Mutating a minibinder against the transcriptional regulator GltC

The target was the HTH-type transcriptional regulator GltC from an unclassified Roseovarius, possibly a single domain of it: MPAILHRFAKGHPKVRINMRDTDSATIAHDLAAGRADIALASLGPQAGFERALLFSDRFGVVCPSDHPLAADWEALTWADLVDIPFIANGLCHYISDPDFRPILDRATLNVSGTDALLSLVRAGMGVTLLPELTMQDAGADITFLPLVDASIRREVWMFTPTESGMTPAALARTLRAQEIPLTH

The starting design was a 64-residue minibinder: MRRRRAVLAVDSELGTVVPTENGFEINIGGVLIRYDPDDDALVSDASLSAEELFEAIEAAAERR

Folding the sequences together gives this model.
């Protein structure tokens, strides 16, 4: 469910786009090897590429709307989660705060996929952590509780080759298309 | 001029990319970016630099 649709009239050249769904570690490798030209990922700087932030949103605790954490909540911290069952997910690996690690280490469930994750939260199996924008289409029976530490965020970056730092494979393809001999 | 291909990689933990008949749709964390070249239109439901994404895709395709 989109909140606002933004439309452009724009003439685009007929470019064929090969799409790859993969994890961040594989994306970093593919960028370095010239197997990907552009990436949308949550990664630090990559040699040969510039990065531009597409968007950022905060992490928060996701729980049933009637969960005790949701009552009179004002400032949620890691200490508030110590005795609460926690469901881990793949995005938890992007949180480097050392105070989160004991919570993550105690998780007995690790669930891929947002739909399955939210179904378990609705069933009362525990709480989880998700970025705020993931909750845009969630029903009223679950809620998002921001952490007091606003620095705990998801950042999604677009990676593009630099003029001088193109990957060796991308540079080689460019030079061969121009009939220029290549050395790496 | 021949059309070139670009390879766009998307972190599967952040979102999905679905090819459509004439374009593609990207859903990253509930943010939807949709492109349909037959409508010559780009649709985004967030304050993303969707034009910057498409310019980057075009530039990468021209360099391949």
């Amino acid at each position: 469910m989109p909140a606002i649709l933004h439309r452009f009239a724009k003439g685009h050249p007929k470019v064929r786009i090969n799409m790859r769904d993969t994890d961040s570690a594989t994306i970093a490798h593919d960028l370095a090897a010239g197997r990907a030209d552009i990436a949308l990922a949550s990664l630090g700087p990559q040699a040969g590429f510039e990065r531009a932030l597409l968007f950022s949103d905060r992490f928060g605790v996701v729980c049933p709307s009637d969960h005790p954490l949701a009552a009179d909540w004002e400032a949620l911290t890691w200490a508030d989660l110590v005795d609460i069952p926690f469901i881990a997910n793949g995005l938890c690996h992007y949180i480097s705060d050392p105070d989160f690690r004991p919570i993550l280490d105690r998780a007995t469930l690790n669930v891929s996929g947002t739909d399955a994750l939210l179904s378990l939260v609705r069933a009362g199996m525990g709480v989880t952590l998700l970025p705020e924008l993931t909750m845009q289409d969630a029903g009223a029976d679950i809620t998002f509780l921001p952490l007091v530490d606003a620095s705990i965020r998801r950042e999604v970056w677009m990676f593009t080759p630099t003029e001088s730092g193109m990957t060796p494979a991308a540079l080689a393809r460019t030079l061969r298309a121009q009939e220029i001999p290549l050395t790496h | 001029m021949r059309r070139r291909r670009a390879v766009l990689a998307v972190d599967s933990e952040l979102g999905t990319v679905v090819p459509t008949e004439n374009g593609f749709e990207i859903n990253i964390g509930g943010v939807l970016i949709r492109y349909d070249p037959d409508d010559d239109a780009l649709v985004s439901d967030a304050s993303l630099s969707a034009e910057e994404l498409f310019e980057a895709i075009e530039a990468a395709a021209e360099r391949r």

The binder's first strand ran between two target strands, making backbone hydrogen bonds along Arg16 to Thr22 on one side and Asp37 to Leu40 on the other. Its third strand met the target's Leu40, Phe55 and Val156, and its helix lay near the target's His12, Val15 and Ile38. All structures and outcomes here are a model's predictions, unverified by measurement. Each candidate carried mutations in the best binder so far, called the parent, and was compared with it.

The first candidate carried Leu48Phe, at a loop leucine that touched the target's Leu54 and Phe55. It was predicted to be a comparable hit to the parent and was set aside. The pose shifted, but the ring met the same residues, so its extra bulk apparently added little.

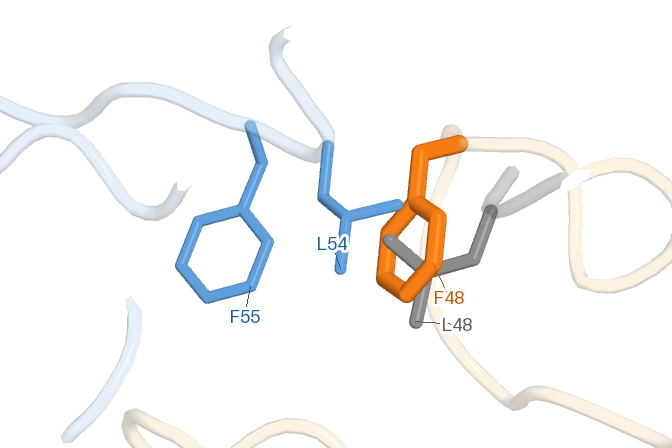
Leu48Phe beside the target's Leu54 and Phe55, with the old side chain gray, the new one orange and target residues blue. In every panel, a dashed line is a polar contact in that particular model; only those that persist from model to model count as bonds in the text.

Next came Leu8Ile/Ile28Phe. Leu8, in the first strand, touched the target's Met19 and Ile38, while Ile28, in the third, touched its Leu40, Phe55 and Val156. I'd call this pair a predicted winner, and it became the parent. Ile8 additionally reached the target's Ile17 and Leu40. Phe28 kept the old partners and gained a backbone hydrogen bond to the target's Arg154. Either mutation may have filled hydrophobic space better.

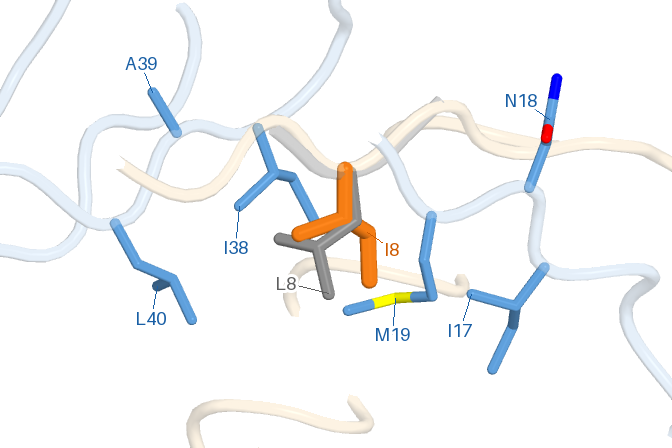
Leu8Ile among the target's Ile17, Met19, Ile38 and Leu40.

Val43Ala/Phe54Ile/Arg63Lys changed a strand residue that grazed the target's Ala3 to Leu5, and helix residues that touched its Phe8 and brushed its Pro161, respectively. Once these were introduced, the modelled interaction persisted about unaltered, and the parent stayed. Ala43 and Ile54 kept the same neighbors, while Lys63 brushed the target's Glu163, suggesting tolerant positions.

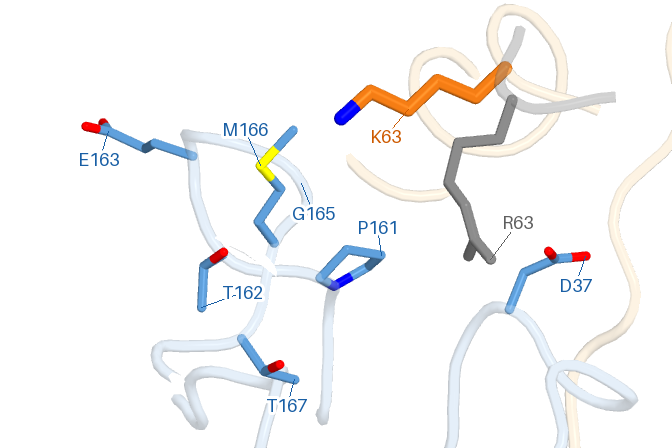
Arg63Lys near the target's Pro161 and Glu163.

Phe28Leu replaced the ring lying against the target's Leu40, Phe55 and Val156. Under this mutation, predicted affinity moved downward, so Phe28 stayed. Leucine kept the backbone bond and the contact with Phe55 but lost Leu40 and Val156. It was probably unable to span the patch as the ring did.

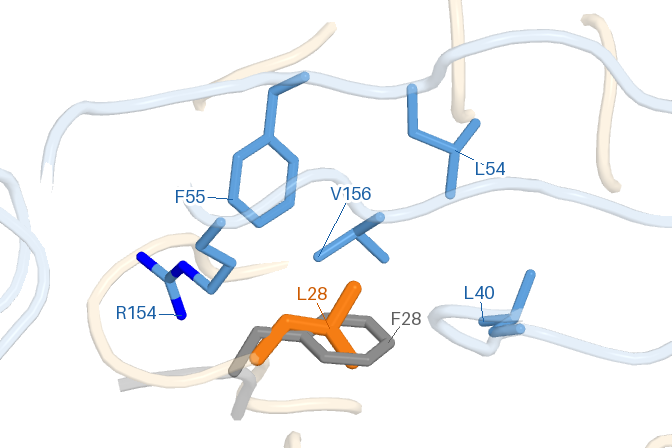
Phe28Leu with the target's Leu40, Phe55 and Val156.

Arg4Lys altered a first-strand residue that paired with the target's Arg16 through its backbone. It was predicted to leave binding about unchanged and was not kept. Lysine preserved both the charge and the pairing, which needs no particular side chain.

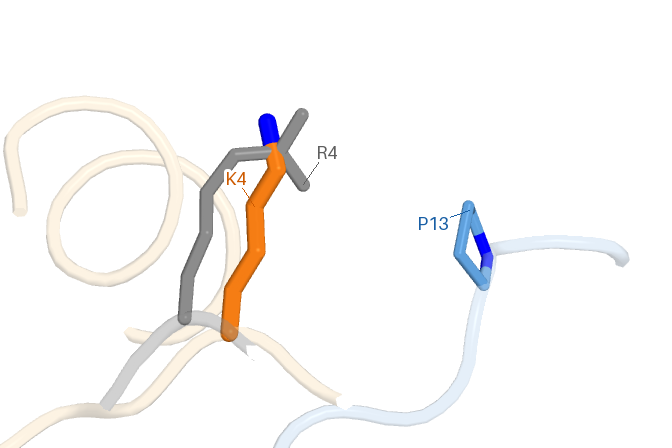
Arg4Lys near the target's Pro13.

Glu52Gln removed a charge from a helix residue that only skimmed the target's Met158. The modelled binder was a comparable hit, and the parent remained. Glutamine touched the target's Thr174, but neither that contact nor the lost charge seemed to matter much.

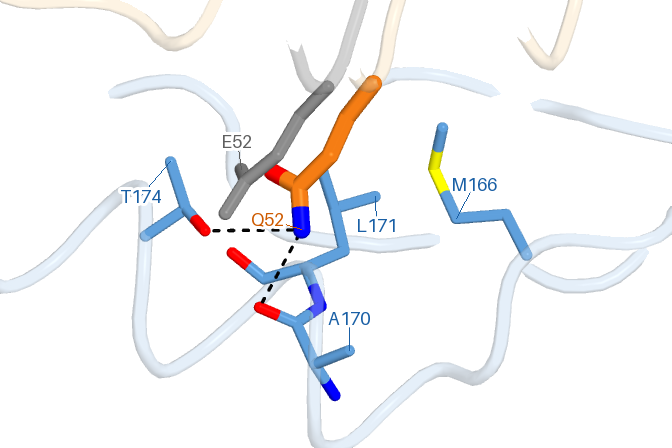
Glu52Gln near the target's Met166 and Thr174.

Asp11Leu replaced a first-strand aspartate that hydrogen-bonded to the target's Ser24 and Tyr94. I'd call it a loser for predicted binding, and it was dropped. The pose shifted, and leucine touched the target's Asp23, Ser24, Ala41, Ser42 and Tyr94 without bonding to the hydroxyls. Broader contact apparently could not replace well-matched polar bonds.

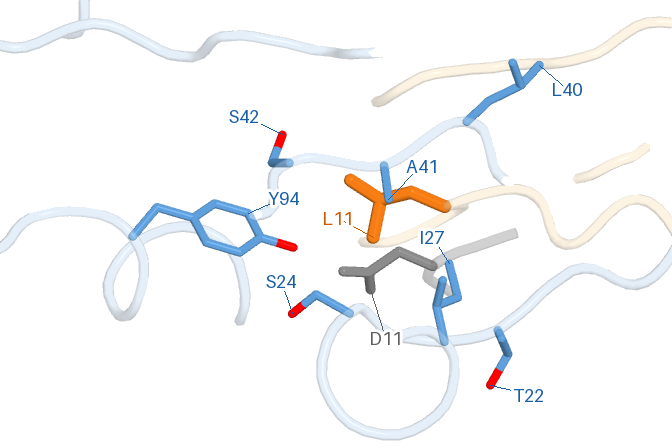
Asp11Leu beside the target's Ser24, Ala41 and Tyr94.

Asp11Arg/Asp39Arg/Glu55Asp changed that same aspartate, a loop residue with no lasting target contact, and a helix residue that grazed the target's Arg173. Once these were introduced, the predicted interaction weakened sharply, and the parent stayed. The model could not place this binder reliably. A long cation may suit Asp11's site poorly, but the blame could not be apportioned.

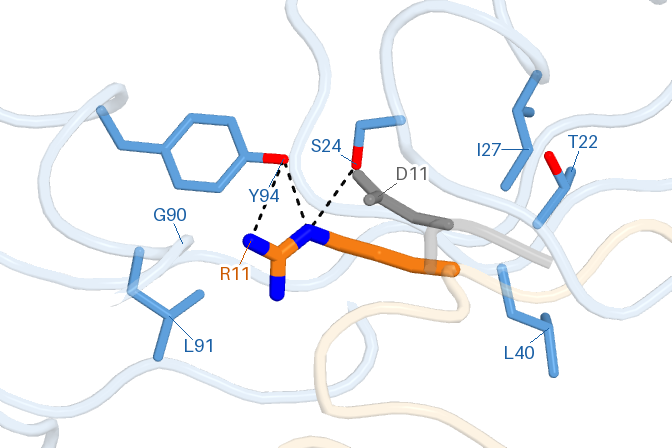
Asp11Arg near the target's Ser24, Ile27 and Tyr94.

In Glu13Gln/Phe28Thr, the loop glutamate had touched the target's Gly90, His93 and Tyr94, and the ring had covered its Leu40, Phe55 and Val156. Under this pair, computed affinity moved far downward, and the candidate was discarded. No dependable binding arrangement emerged. A small polar residue on that hydrophobic patch was a plausible cause, given Phe28Leu, although Glu13Gln may have contributed.

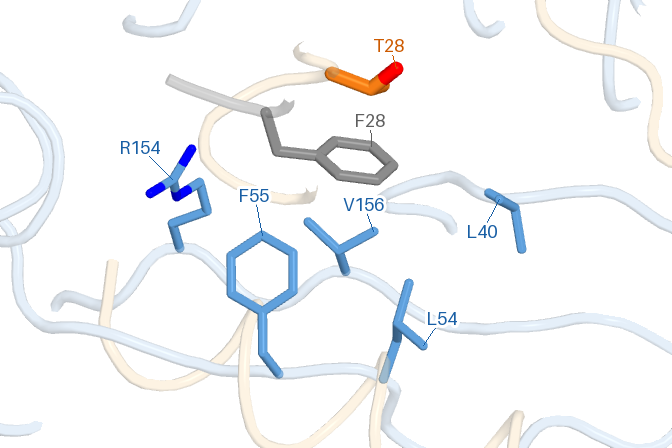
Phe28Thr, laid onto the parent's pose, with the target's Leu40, Phe55 and Val156.

Val7Asp/Phe54Tyr changed a first-strand valine touching the target's Arg20 and Ala36, and the helix ring against its Phe8. The pair was predicted to strengthen binding and became the parent. Asp7 kept its backbone pairing and hydrogen-bonded to the target's Asn18, despite sitting near the like charge of the target's Asp37. Tyr54 touched the target's Arg7 as well as Phe8. Either addition could explain the gain.

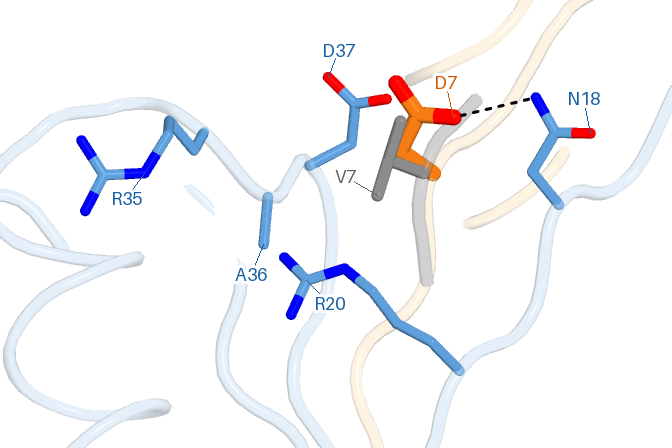
Val7Asp among the target's Asn18, Arg20 and Asp37.

Gly29His put a side chain on a loop that had only brushed the target's Leu133, Thr134 and Arg154. This binder was a stronger predicted hit and became the parent. Histidine lay against the target's Leu91, hydrogen-bonded to its Thr114, and made a backbone bond to its Thr134. A ring with polar nitrogens probably suited this partly greasy, partly polar spot.

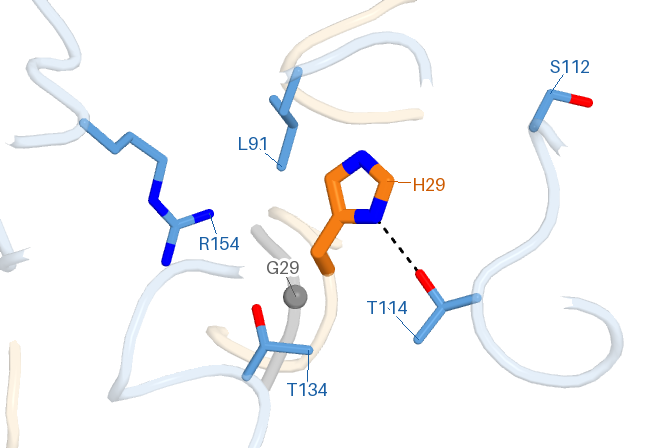
Gly29His with the target's Leu91, Thr114 and Thr134.

Ala6Val/Pro19Gln/Glu58Val followed. Ala6 paired by backbone with the target's Arg16 and Asn18, Pro19 in the second strand had no steady partner, and Glu58 in the helix touched the target's Phe8. I'd call the set a predicted winner, and all three were carried forward. Val6 added contact with the target's Val15 and Ile17, Gln19 hydrogen-bonded to the backbone of its Ile17 and Met19, and Val58 met its His12. Better hydrophobic contact and new polar bonds may both have helped, but no mutation was isolated.

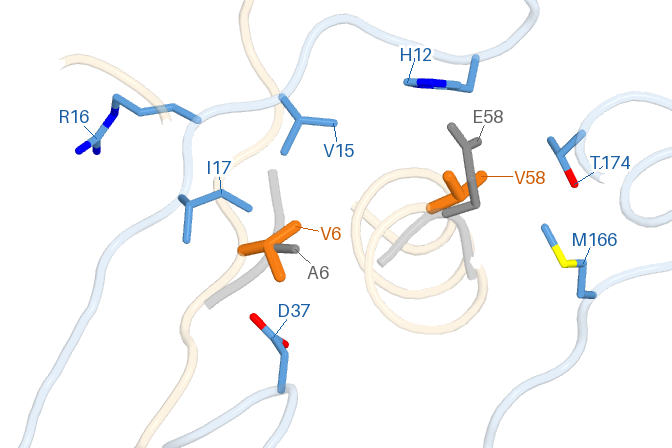
Ala6Val and Glu58Val near the target's His12, Val15 and Ile17.

His29Gly/Ala46Gln removed the ring touching the target's Leu91 and Thr114, and changed a loop alanine that touched its Pro2 and Ile4 and paired by backbone with Pro2. Once both were introduced, the modelled interaction weakened, so the parent stayed. Gly29 made only backbone bonds, and Gln46 merely grazed the target's Phe55 and Leu133. Either loss could have been responsible.

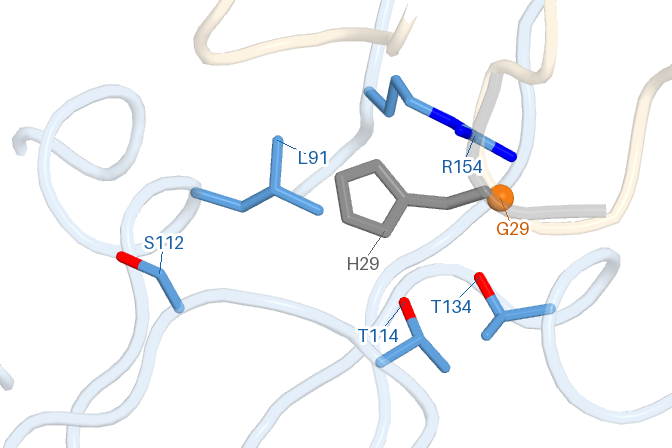
His29Gly with the target's Leu91, Thr114 and Thr134.

Gly23Phe/Ala59Val enlarged a loop glycine that skimmed the target's Ile17 and a helix alanine with no regular partner. Under these mutations, predicted affinity moved downward, and neither was kept. Neither new residue found a steady contact, so the interface explained little. Losing glycine's flexibility might have strained the loop.

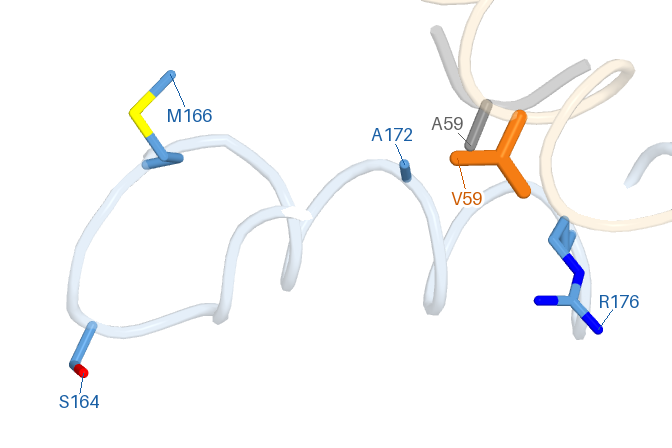
Ala59Val near the target's Met166 and Ala172.

Asp7Thr/Ala46Leu changed the aspartate bonded to the target's Asn18 and the alanine against its Pro2 and Ile4. The pair was predicted to weaken binding and was dropped. Thr7 touched the target's Arg20 and Ala36, as valine had, without the Asn18 bond. Leu46 met the target's Phe55 and Leu133, while the binder's fifth strand lost backbone bonds to the target's Ile4, His6 and Phe8. Both changes were plausible causes.

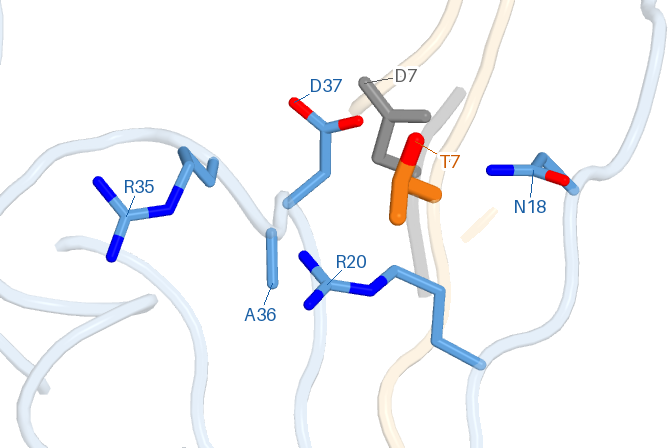
Asp7Thr among the target's Asn18, Arg20 and Ala36.

His29Gly was then tried alone, again removing the ring beside the target's Leu91 and Thr114. The binder was a weaker predicted hit, and His29 stayed. Glycine made just a backbone bond to the target's Arg154, supporting the histidine's value. Binder residues 44 and 46 also lost backbone pairing, so such losses did not require a mutation at 46.

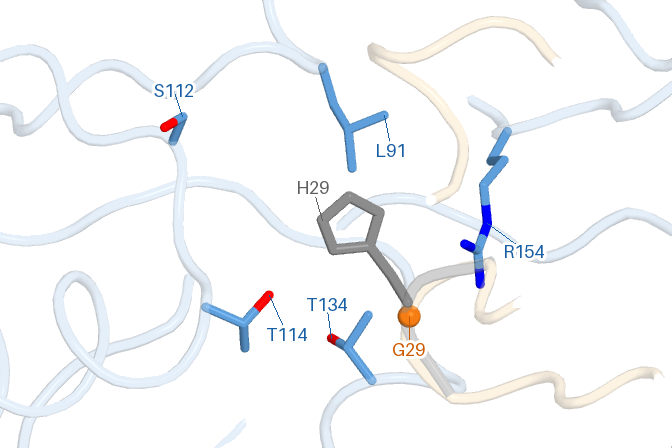
His29Gly near the target's Leu91, Thr114 and Arg154.

Val31Phe enlarged a fourth-strand residue touching the target's Phe55 and Leu133. I'd call it a heavy loser for predicted binding, and it was rejected. The ring found no new partners, while binder residues 40 and 46 lost backbone bonds to the target's Phe8 and Pro2. It may have crowded a space that valine already filled.

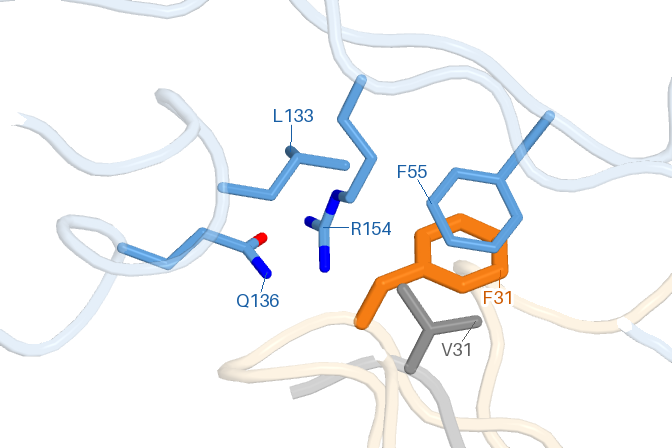
Val31Phe beside the target's Phe55 and Leu133.

The best design overall combined Ala6Val/Val7Asp/Leu8Ile/Pro19Gln/Ile28Phe/Gly29His/Phe54Tyr/Glu58Val. It was predicted to bind far better than the start, with a confidently modelled interface: MRRRRVDIAVDSELGTVVQTENGFEINFHGVLIRYDPDDDALVSDASLSAEELYEAIVAAAERR

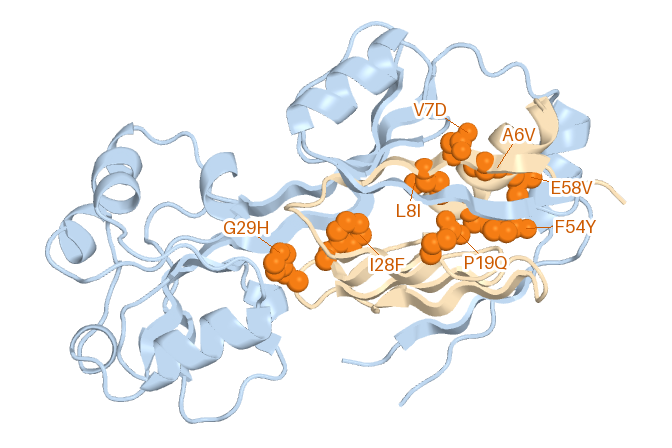
The whole final complex, with the target pale blue, the binder pale orange and the mutated side chains as orange spheres.

For this target, the predictions favor a first strand paired between the target's Arg16 to Thr22 and Asp37 to Leu40, with a fifth strand paired along its Ile4 to Phe8. Single mutations gave the clearest side-chain lessons. They favored Asp11 for the hydroxyls of the target's Ser24 and Tyr94, Phe28 across its Leu40, Phe55 and Val156, His29 against its Leu91 and Thr114, and a compact Val31 beside its Phe55 and Leu133.

Less certainly, because they arrived in groups, the predictions favor branched hydrophobic residues at binder positions 6 and 8, hydrogen-bonding side chains at 7 and 19, and Tyr54 and Val58 near the target's Phe8 and His12. Positions 4, 48 and 52 tolerated the substitutions tried. The models argue against trading away Asp11's hydrogen bonds, shrinking Phe28, removing His29's ring or adding bulk at 31. Larger residues at 23, 46 and 59 also deserve caution, though they were tried only in combinations.